The binder in this exercise covers a broad face of a putative lipoprotein from Bacteroides coprosuis. That face is built mostly of strands and their adjoining loops, and it mixes hydrophobic and aromatic side chains with charged ones. The binder is a helical miniprotein of 76 residues.

Target sequence: MKKLKHKALLMLFMIIGSIAISSCDDNDGYYLFDNLTSGSWEVDLGENDGPDALISIFNFYGDGLGIEYVETFDGLPIRENRFRWRLSNDYYANYLELRYMDVSRNEYFDELSLSGDIMRAVFYFDRYGFDNKVDGISVKMQHVFY

Starting binder: SISDGAKARLGRVLNFLLPFPETPGGLAARRELIRRIREAESAEEIVDAAEDVSEAYEDVGEPDPLFERIVRRYRR

Every structure and binding verdict here comes from computed predictions, with nothing measured. All changes are in the binder, and each mutant is built from and compared with the incumbent, the best design so far.

## Mutant 1: F20Y, R38K

The binder's loop residue Phe20 grazes the target's Arg105, and Arg38 in helix 2 rests on the target's Asp135. Is this mutant predicted to bind more strongly or more weakly than the incumbent?

Result: Neither; it is about on par, and the starting design stays. Tyr20 settles against Arg105, while Lys38 keeps Asp135 and hydrogen-bonds to the backbone of the target's Gly136. Retaining a ring and a positive charge probably preserves both roles.

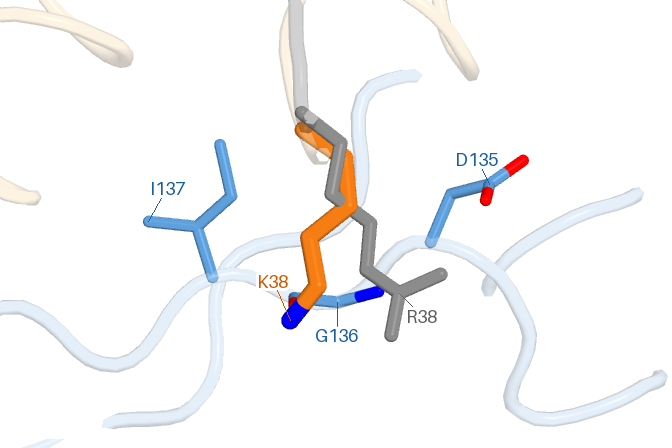
R38K beside the target's Asp135, Gly136 and Ile137, with the old side chain gray, the new one orange and target residues blue. Each close-up shows one of several predicted models, with close polar atoms joined by dashes; only those that persist from model to model count as bonds in the text.

## Mutant 2: N15A, F16R, R31E

The binder's Asn15 makes a backbone hydrogen bond to the target's Arg105, and Phe16 lies against Asn81, Tyr100, Val103, Arg105 and Glu107. Arg31 forms salt bridges with the target's Asp126 and Asp135 and leans on Tyr128. What is the predicted consequence for binding?

Result: Greatly reduced binding, with no reliable pose. Arg16 would put a positive charge beside Arg105, and Glu31 a negative one beside two aspartates. Either repulsion could contribute.

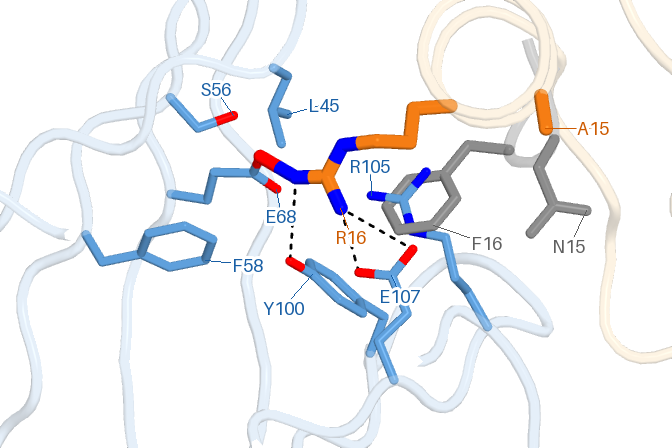
F16R and N15A, with target residues including Tyr100, Arg105 and Glu107.

## Mutant 3: K7Y, R9Q, E22D

The binder's Lys7 and Glu22 only brush the target's Ile137 and Ser104, respectively. Arg9 lies across the target's Val43, Leu54, Ile55 and Ser56, with hydrogen bonds to the backbone and a salt bridge to Asp49. Would this mutant be expected to bind better or worse?

Result: About the same, so the incumbent stays. Tyr7 reaches the target's Asn48, Asp22 makes no lasting contact, and Gln9 touches Leu45 and Leu54 while hydrogen-bonding to Ser56. Position 9 apparently can do without its charge.

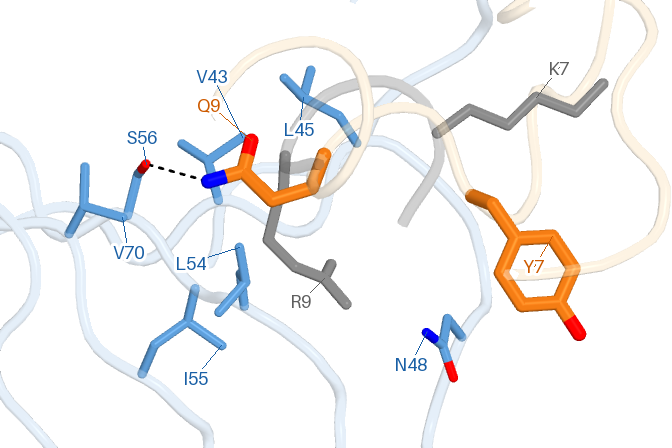
R9Q and K7Y, with target residues including Leu45, Asn48, Leu54 and Ser56.

## Mutant 4: D4L, R31W

The binder's Asp4 sits against the target's Ile137, and Arg31 pairs with Asp126 and Asp135. Are these changes likely to harm binding?

Result: Yes, they are predicted to be very harmful, and no dependable pose emerges. Tryptophan is bulky and cannot form arginine's salt bridges, a plausible cause, though Leu4 may share the blame.

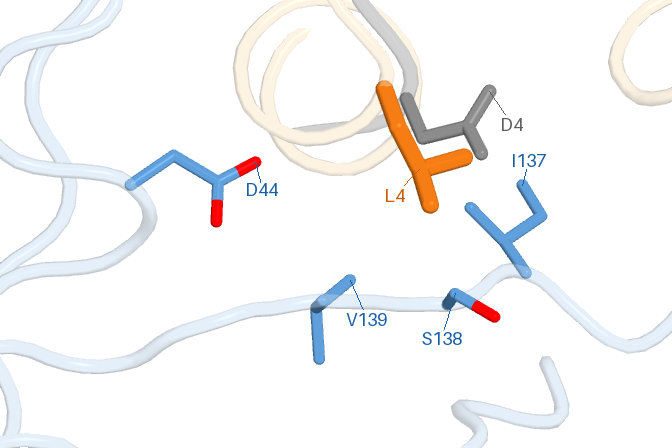
D4L laid onto the earlier design's pose, near the target's Asp44, Ile137, Ser138 and Val139.

## Mutant 5: G11I, R35M

The binder's Gly11, in helix 1, is in slight contact with the target's Phe125, as Arg35 is with Asp135. Does this pair raise predicted binding?

Result: It doesn't; it lowers it sharply and leaves the pose uncertain. The sparse original contacts do not explain this. Isoleucine may need room that glycine leaves free, or the charge lost near Asp135 may matter.

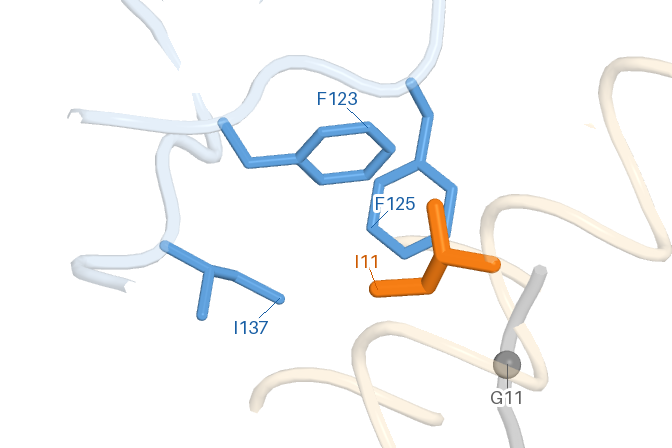
G11I laid onto the earlier design's pose, near the target's Phe123, Phe125 and Ile137.

## Mutant 6: K7M, F20I

The binder's Lys7 and Phe20 lie at the fringe, just reaching the target's Ile137 and Arg105, respectively. Would ordering this mutant give a better predicted binder?

Result: No, a far worse one. Neither new residue holds a contact, and the binder's Ser3 and Arg9 both lose the target's Asp49. Since Tyr20 was tolerated, a ring there may support the loop's shape, though Met7 is not ruled out.

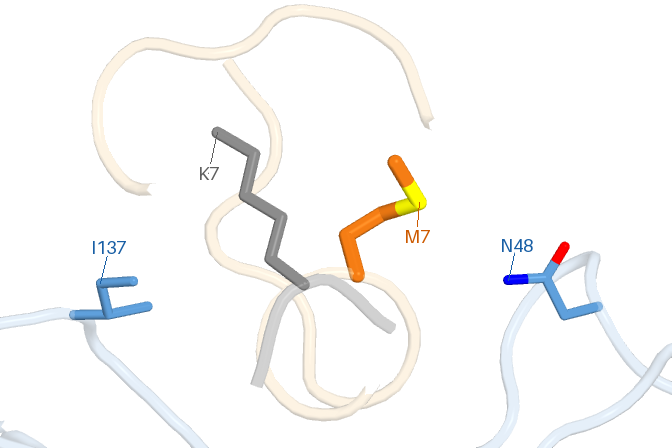
K7M, with the target's Asn48 and Ile137.

## Mutant 7: F20L, R31I

Again the binder's Phe20 skims the target's Arg105, while Arg31 engages Asp126, Asp135 and Tyr128. Is the modelled binding stronger or weaker?

Result: Much weaker. Ile31 keeps Tyr128 but forfeits both salt bridges, and Leu20 finds no stable partner. The ring at 20 and the polar group at 31 are both suspects, and this mutant cannot separate them.

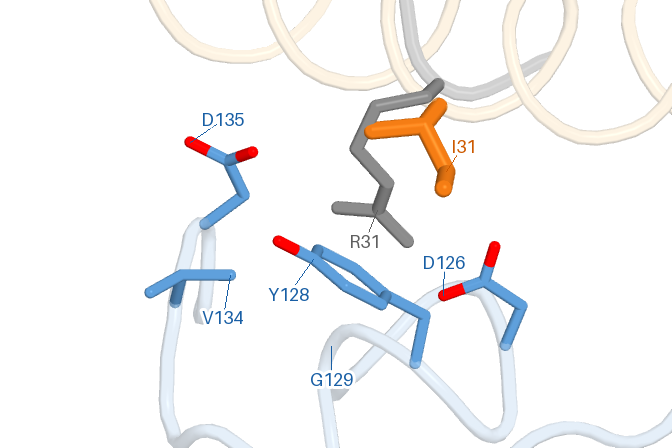
R31I, with target residues including Asp126, Tyr128 and Asp135.

## Mutant 8: R12K, N15L

The binder's Arg12 forms salt bridges with the target's Glu68 and Glu107, hydrogen-bonds to Tyr100, and lies against Phe123 and Phe125. Asn15 bonds to Arg105 through its backbone. What happens to predicted binding?

Result: It is reduced. Lys12 reproduces arginine's contacts and Leu15 adds Phe125, but the binder's Leu18 loses its backbone bond to Arg105, and Phe16 loses Glu107. Leucine may be nudging the end of helix 1 out of place.

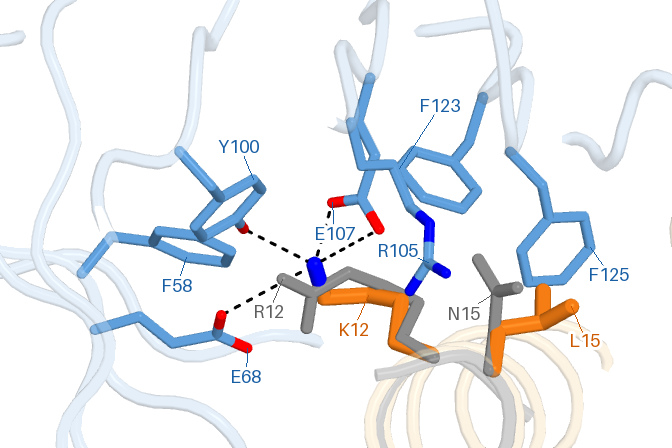
R12K and N15L, with target residues including Glu68, Arg105, Glu107 and Phe125.

## Mutant 9: G5N, R12N

The binder's Gly5 hardly touches the target's Val43 and Asp44, while Arg12 holds Glu68, Glu107 and the nearby aromatic rings. Would this mutant be predicted to bind better or worse?

Result: Better, and it becomes the incumbent. Asn5 rests on Val43 and hydrogen-bonds to the backbone of the target's Asp44 and Lys140. Asn12 makes only faint contact, but the binder's Arg9 leaves Asp49 to take over Glu68. The new anchor at 5 plausibly outweighs what is lost at 12.

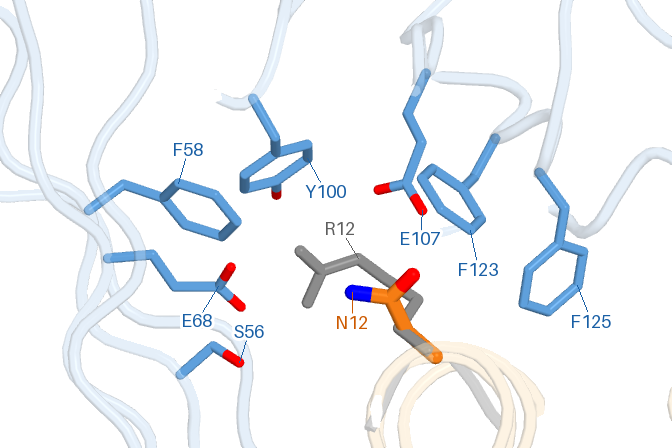
R12N, with target residues including Glu68, Tyr100, Glu107 and Phe125.

## Mutant 10: N5G, N15L

The binder's Asn5 now bonds to the backbone of the target's Asp44 and Lys140, and Asn15 still bonds to Arg105. Are these changes expected to be harmful?

Result: Yes, likely harmful. Gly5 gives up both hydrogen bonds, and Leu15 gains Phe125 but loses the bond to Arg105. This fits a useful role for Asn5, although leucine could also account for the decline.

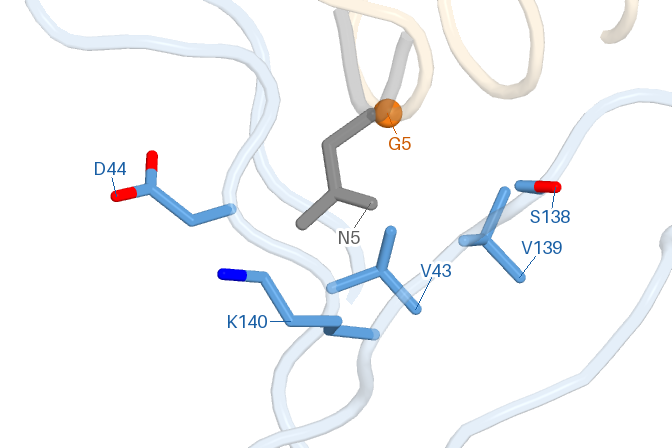
N5G, with target residues including Val43, Asp44 and Lys140.

## Mutant 11: R9L, N15I

The binder's Arg9 touches the target's Val43, hydrogen-bonds to Ser56 and pairs with Glu68. Asn15 has its backbone bond to Arg105. Do these changes raise predicted binding?

Result: They do, and both carry forward. Leu9 spreads over the target's Val43, Asp44, Leu45, Leu54, Ile55 and Ser56, and Ile15 fits against Arg105 and Phe125. The binder's Asn12 now hydrogen-bonds to Arg105 and Glu107. Covering these largely hydrophobic patches probably repays the lost salt bridge.

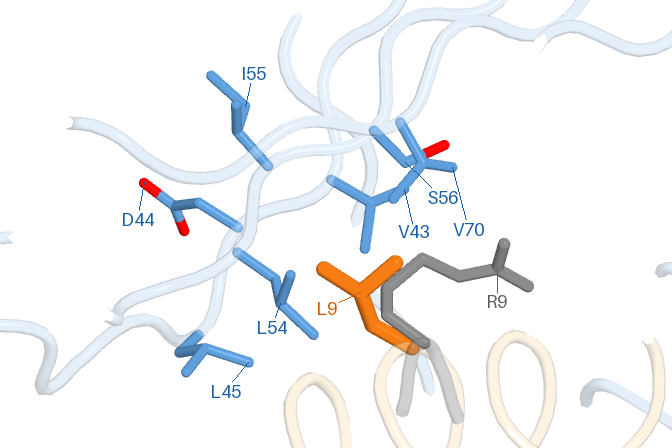
R9L, with target residues including Val43, Leu45, Leu54 and Ile55.

## Mutant 12: R31N, R35F, L66A

In this incumbent, Arg31 leans on the target's Tyr128, Arg35 grazes Asp135, and Leu66 in helix 4 meets Ile78. Would ordering this mutant give a better predicted binder?

Result: No, a much worse one, without a trustworthy pose. Two positive charges disappear near an acidic loop, and a hydrophobic contact shrinks. Any of the three changes could be responsible.

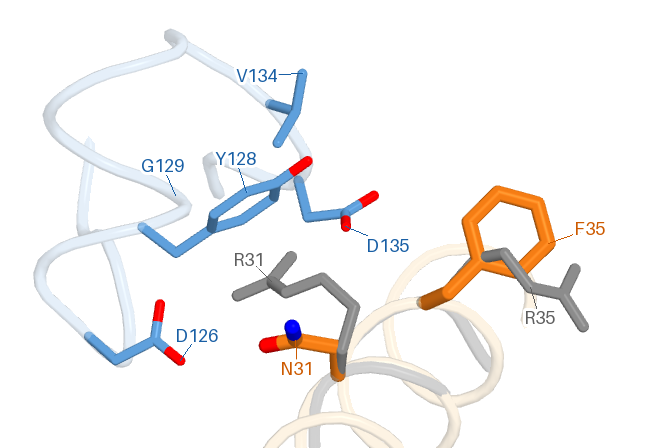
R31N and R35F laid onto the earlier design's pose, with target residues including Asp126, Tyr128 and Asp135.

## Mutant 13: A6Q, F16E

The binder's Ala6 touches the target's Leu45, and Phe16 nestles among Arg79, Asn81, Tyr100 and Val103. Is the mutant predicted to be stronger or weaker?

Result: Weaker. Glu16 forms salt bridges with the target's Arg79 and Arg105 but abandons the ring's other partners. Gln6 bonds to the backbone of the target's Leu54, while the binder's Leu9 loses Asp44 and Leu45. The new polar bonds seem a poor exchange for the lost packing.

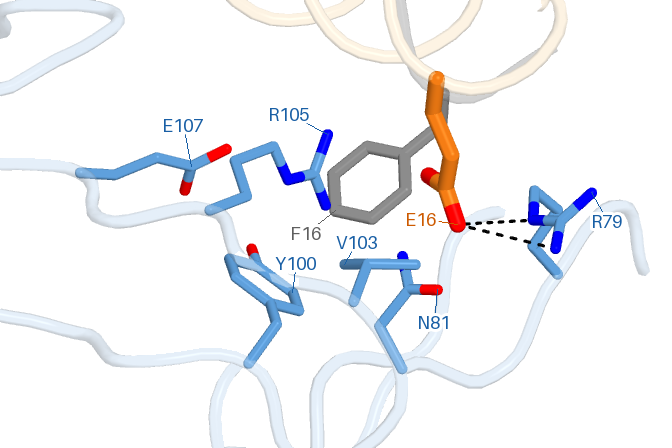
F16E, with target residues including Arg79, Tyr100, Val103 and Arg105.

## Mutant 14: R31H, R69Q, Y74M

The binder's Arg31 rests on the target's Tyr128, Arg69 brushes Leu76, and Tyr74 lies against Leu54. What is the expected effect on binding?

Result: Essentially unaltered binding, so the incumbent stays. Gln69 and Met74 keep the same partners. His31 retains Tyr128 and hydrogen-bonds to the target's Asp126, suggesting that a polar ring can stand in for arginine here.

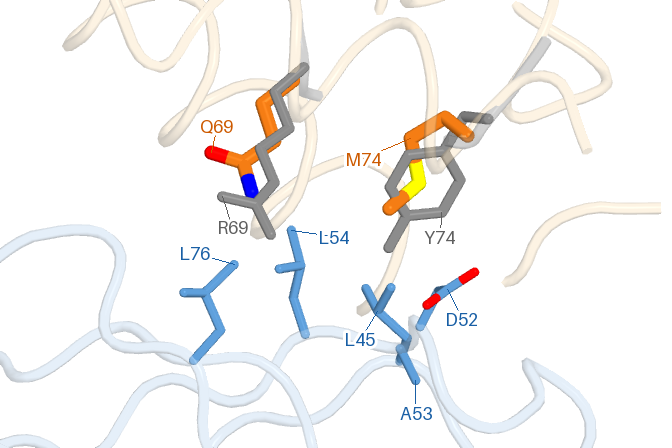
Y74M and R69Q, with target residues including Asp52, Leu54 and Leu76.

## Mutant 15: L9I, N12K, R73M

The binder's Leu9 covers the patch around the target's Val43 and Leu54. Asn12 hydrogen-bonds to Arg105 and Glu107 and touches Phe125, and Arg73 pairs with the target's Asp52. Would the modelled binding be better or worse?

Result: Better, and all three changes carry forward. Lys12 restores salt bridges to the target's Glu68 and Glu107 and the hydrogen bond to Tyr100. Ile9 keeps the core of its patch, Met73 makes only light contact, and the binder's Ser3 bonds to Gly46 and Asp49. Lysine's fit is a likely contributor, which casts further suspicion on Leu15 in mutant 8.

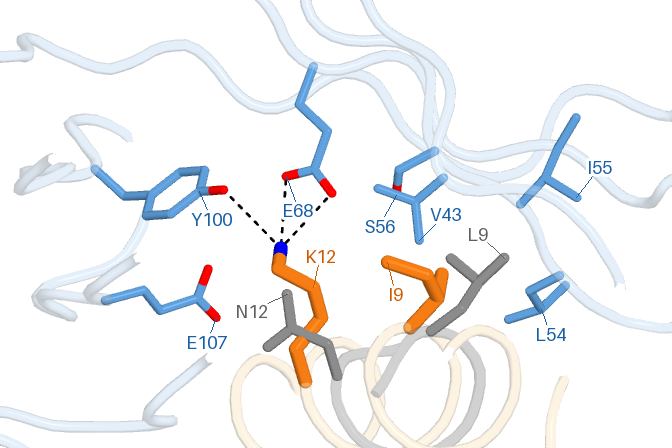
L9I and N12K, with target residues including Val43, Leu54, Glu68 and Glu107.

## Mutant 16: L10F, I15L, L27I

The binder's Leu10 just reaches the target's Leu54. Ile15 bonds to Arg105 through its backbone and touches Phe125, and Leu27 sits on Tyr128. Are these changes predicted to harm binding?

Result: Yes, likely harmful. Phe10 gains a firmer contact with Leu54 and Leu15 keeps isoleucine's partners, but Ile27 leaves Tyr128 and the binder's Arg30 loses Asp126. Helix 2 may have loosened. Every mutant with Leu15 has also fared worse, though it never appears alone.

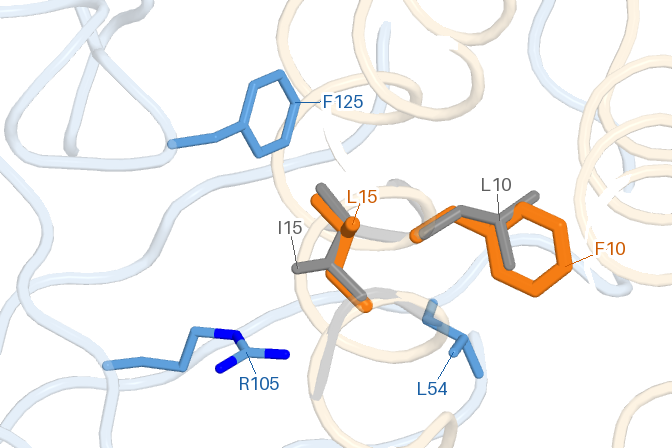
I15L and L10F, with the target's Leu54, Arg105 and Phe125.

## Mutant 17: I9R, I15R

The binder's Ile9 lies on the target's Val43, Leu54, Ile55 and Ser56, and Ile15 meets Arg105 and Phe125. Does this pair raise predicted binding?

Result: It doesn't; it lowers it greatly. Arg9 pairs with the target's Asp44 but loses Val43 and Ser56, Arg15 sits near the like-charged Arg105, and the binder's Ser3 loses its hydrogen bonds. Repulsion and poorer packing probably both contribute.

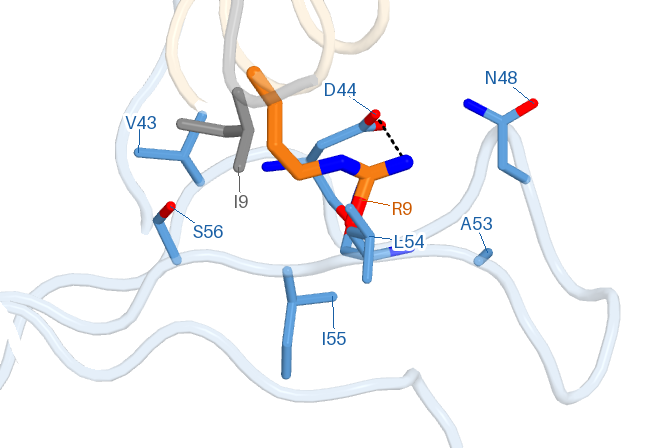
I9R, with target residues including Val43, Asp44, Leu54 and Ser56.

## What this target wants

The best design is mutant 15, which differs from the start by G5N, R9I, R12K, N15I and R73M. It is predicted to bind far better than the start, with a confidently modelled interface.

Final binder: SISDNAKAILGKVLIFLLPFPETPGGLAARRELIRRIREAESAEEIVDAAEDVSEAYEDVGEPDPLFERIVRMYRR

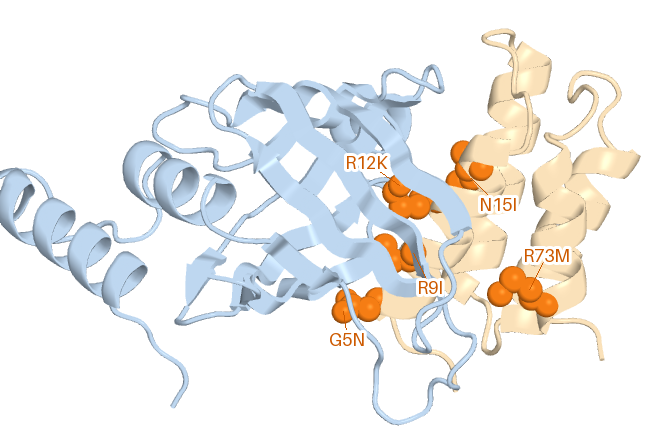
The whole final complex, with the target pale blue, the binder pale orange and side chains that differ from the start as orange spheres.

Because changes always came in groups, individual preferences remain inferences. The predictions favor an interface carried mainly by binder helix 1. They point to asparagine at 5 for the backbone of the target's Asp44 and Lys140, and isoleucine or leucine at 9 for the Val43 and Leu54 patch. Lysine at 12 suits the target's Glu68 and Glu107, although asparagine also appears in improved designs. Isoleucine at 15 and phenylalanine at 16 cover the surface around the target's Phe125, Arg105 and Tyr100.

Further along the binder, the predictions favor an aromatic ring at 20, leucine at 27 against the target's Tyr128, arginine or histidine at 31, and a positive side chain at 38 beside the target's Asp135. Positions 69, 73 and 74 in helix 4 appear more forgiving.

They argue against leucine or arginine at 15, a charged residue at 16, and glutamate, asparagine or a hydrophobic residue at 31. Even lightly contacting positions such as Gly11 and Arg35 deserve caution, since the mutants that changed them lost much of their predicted binding.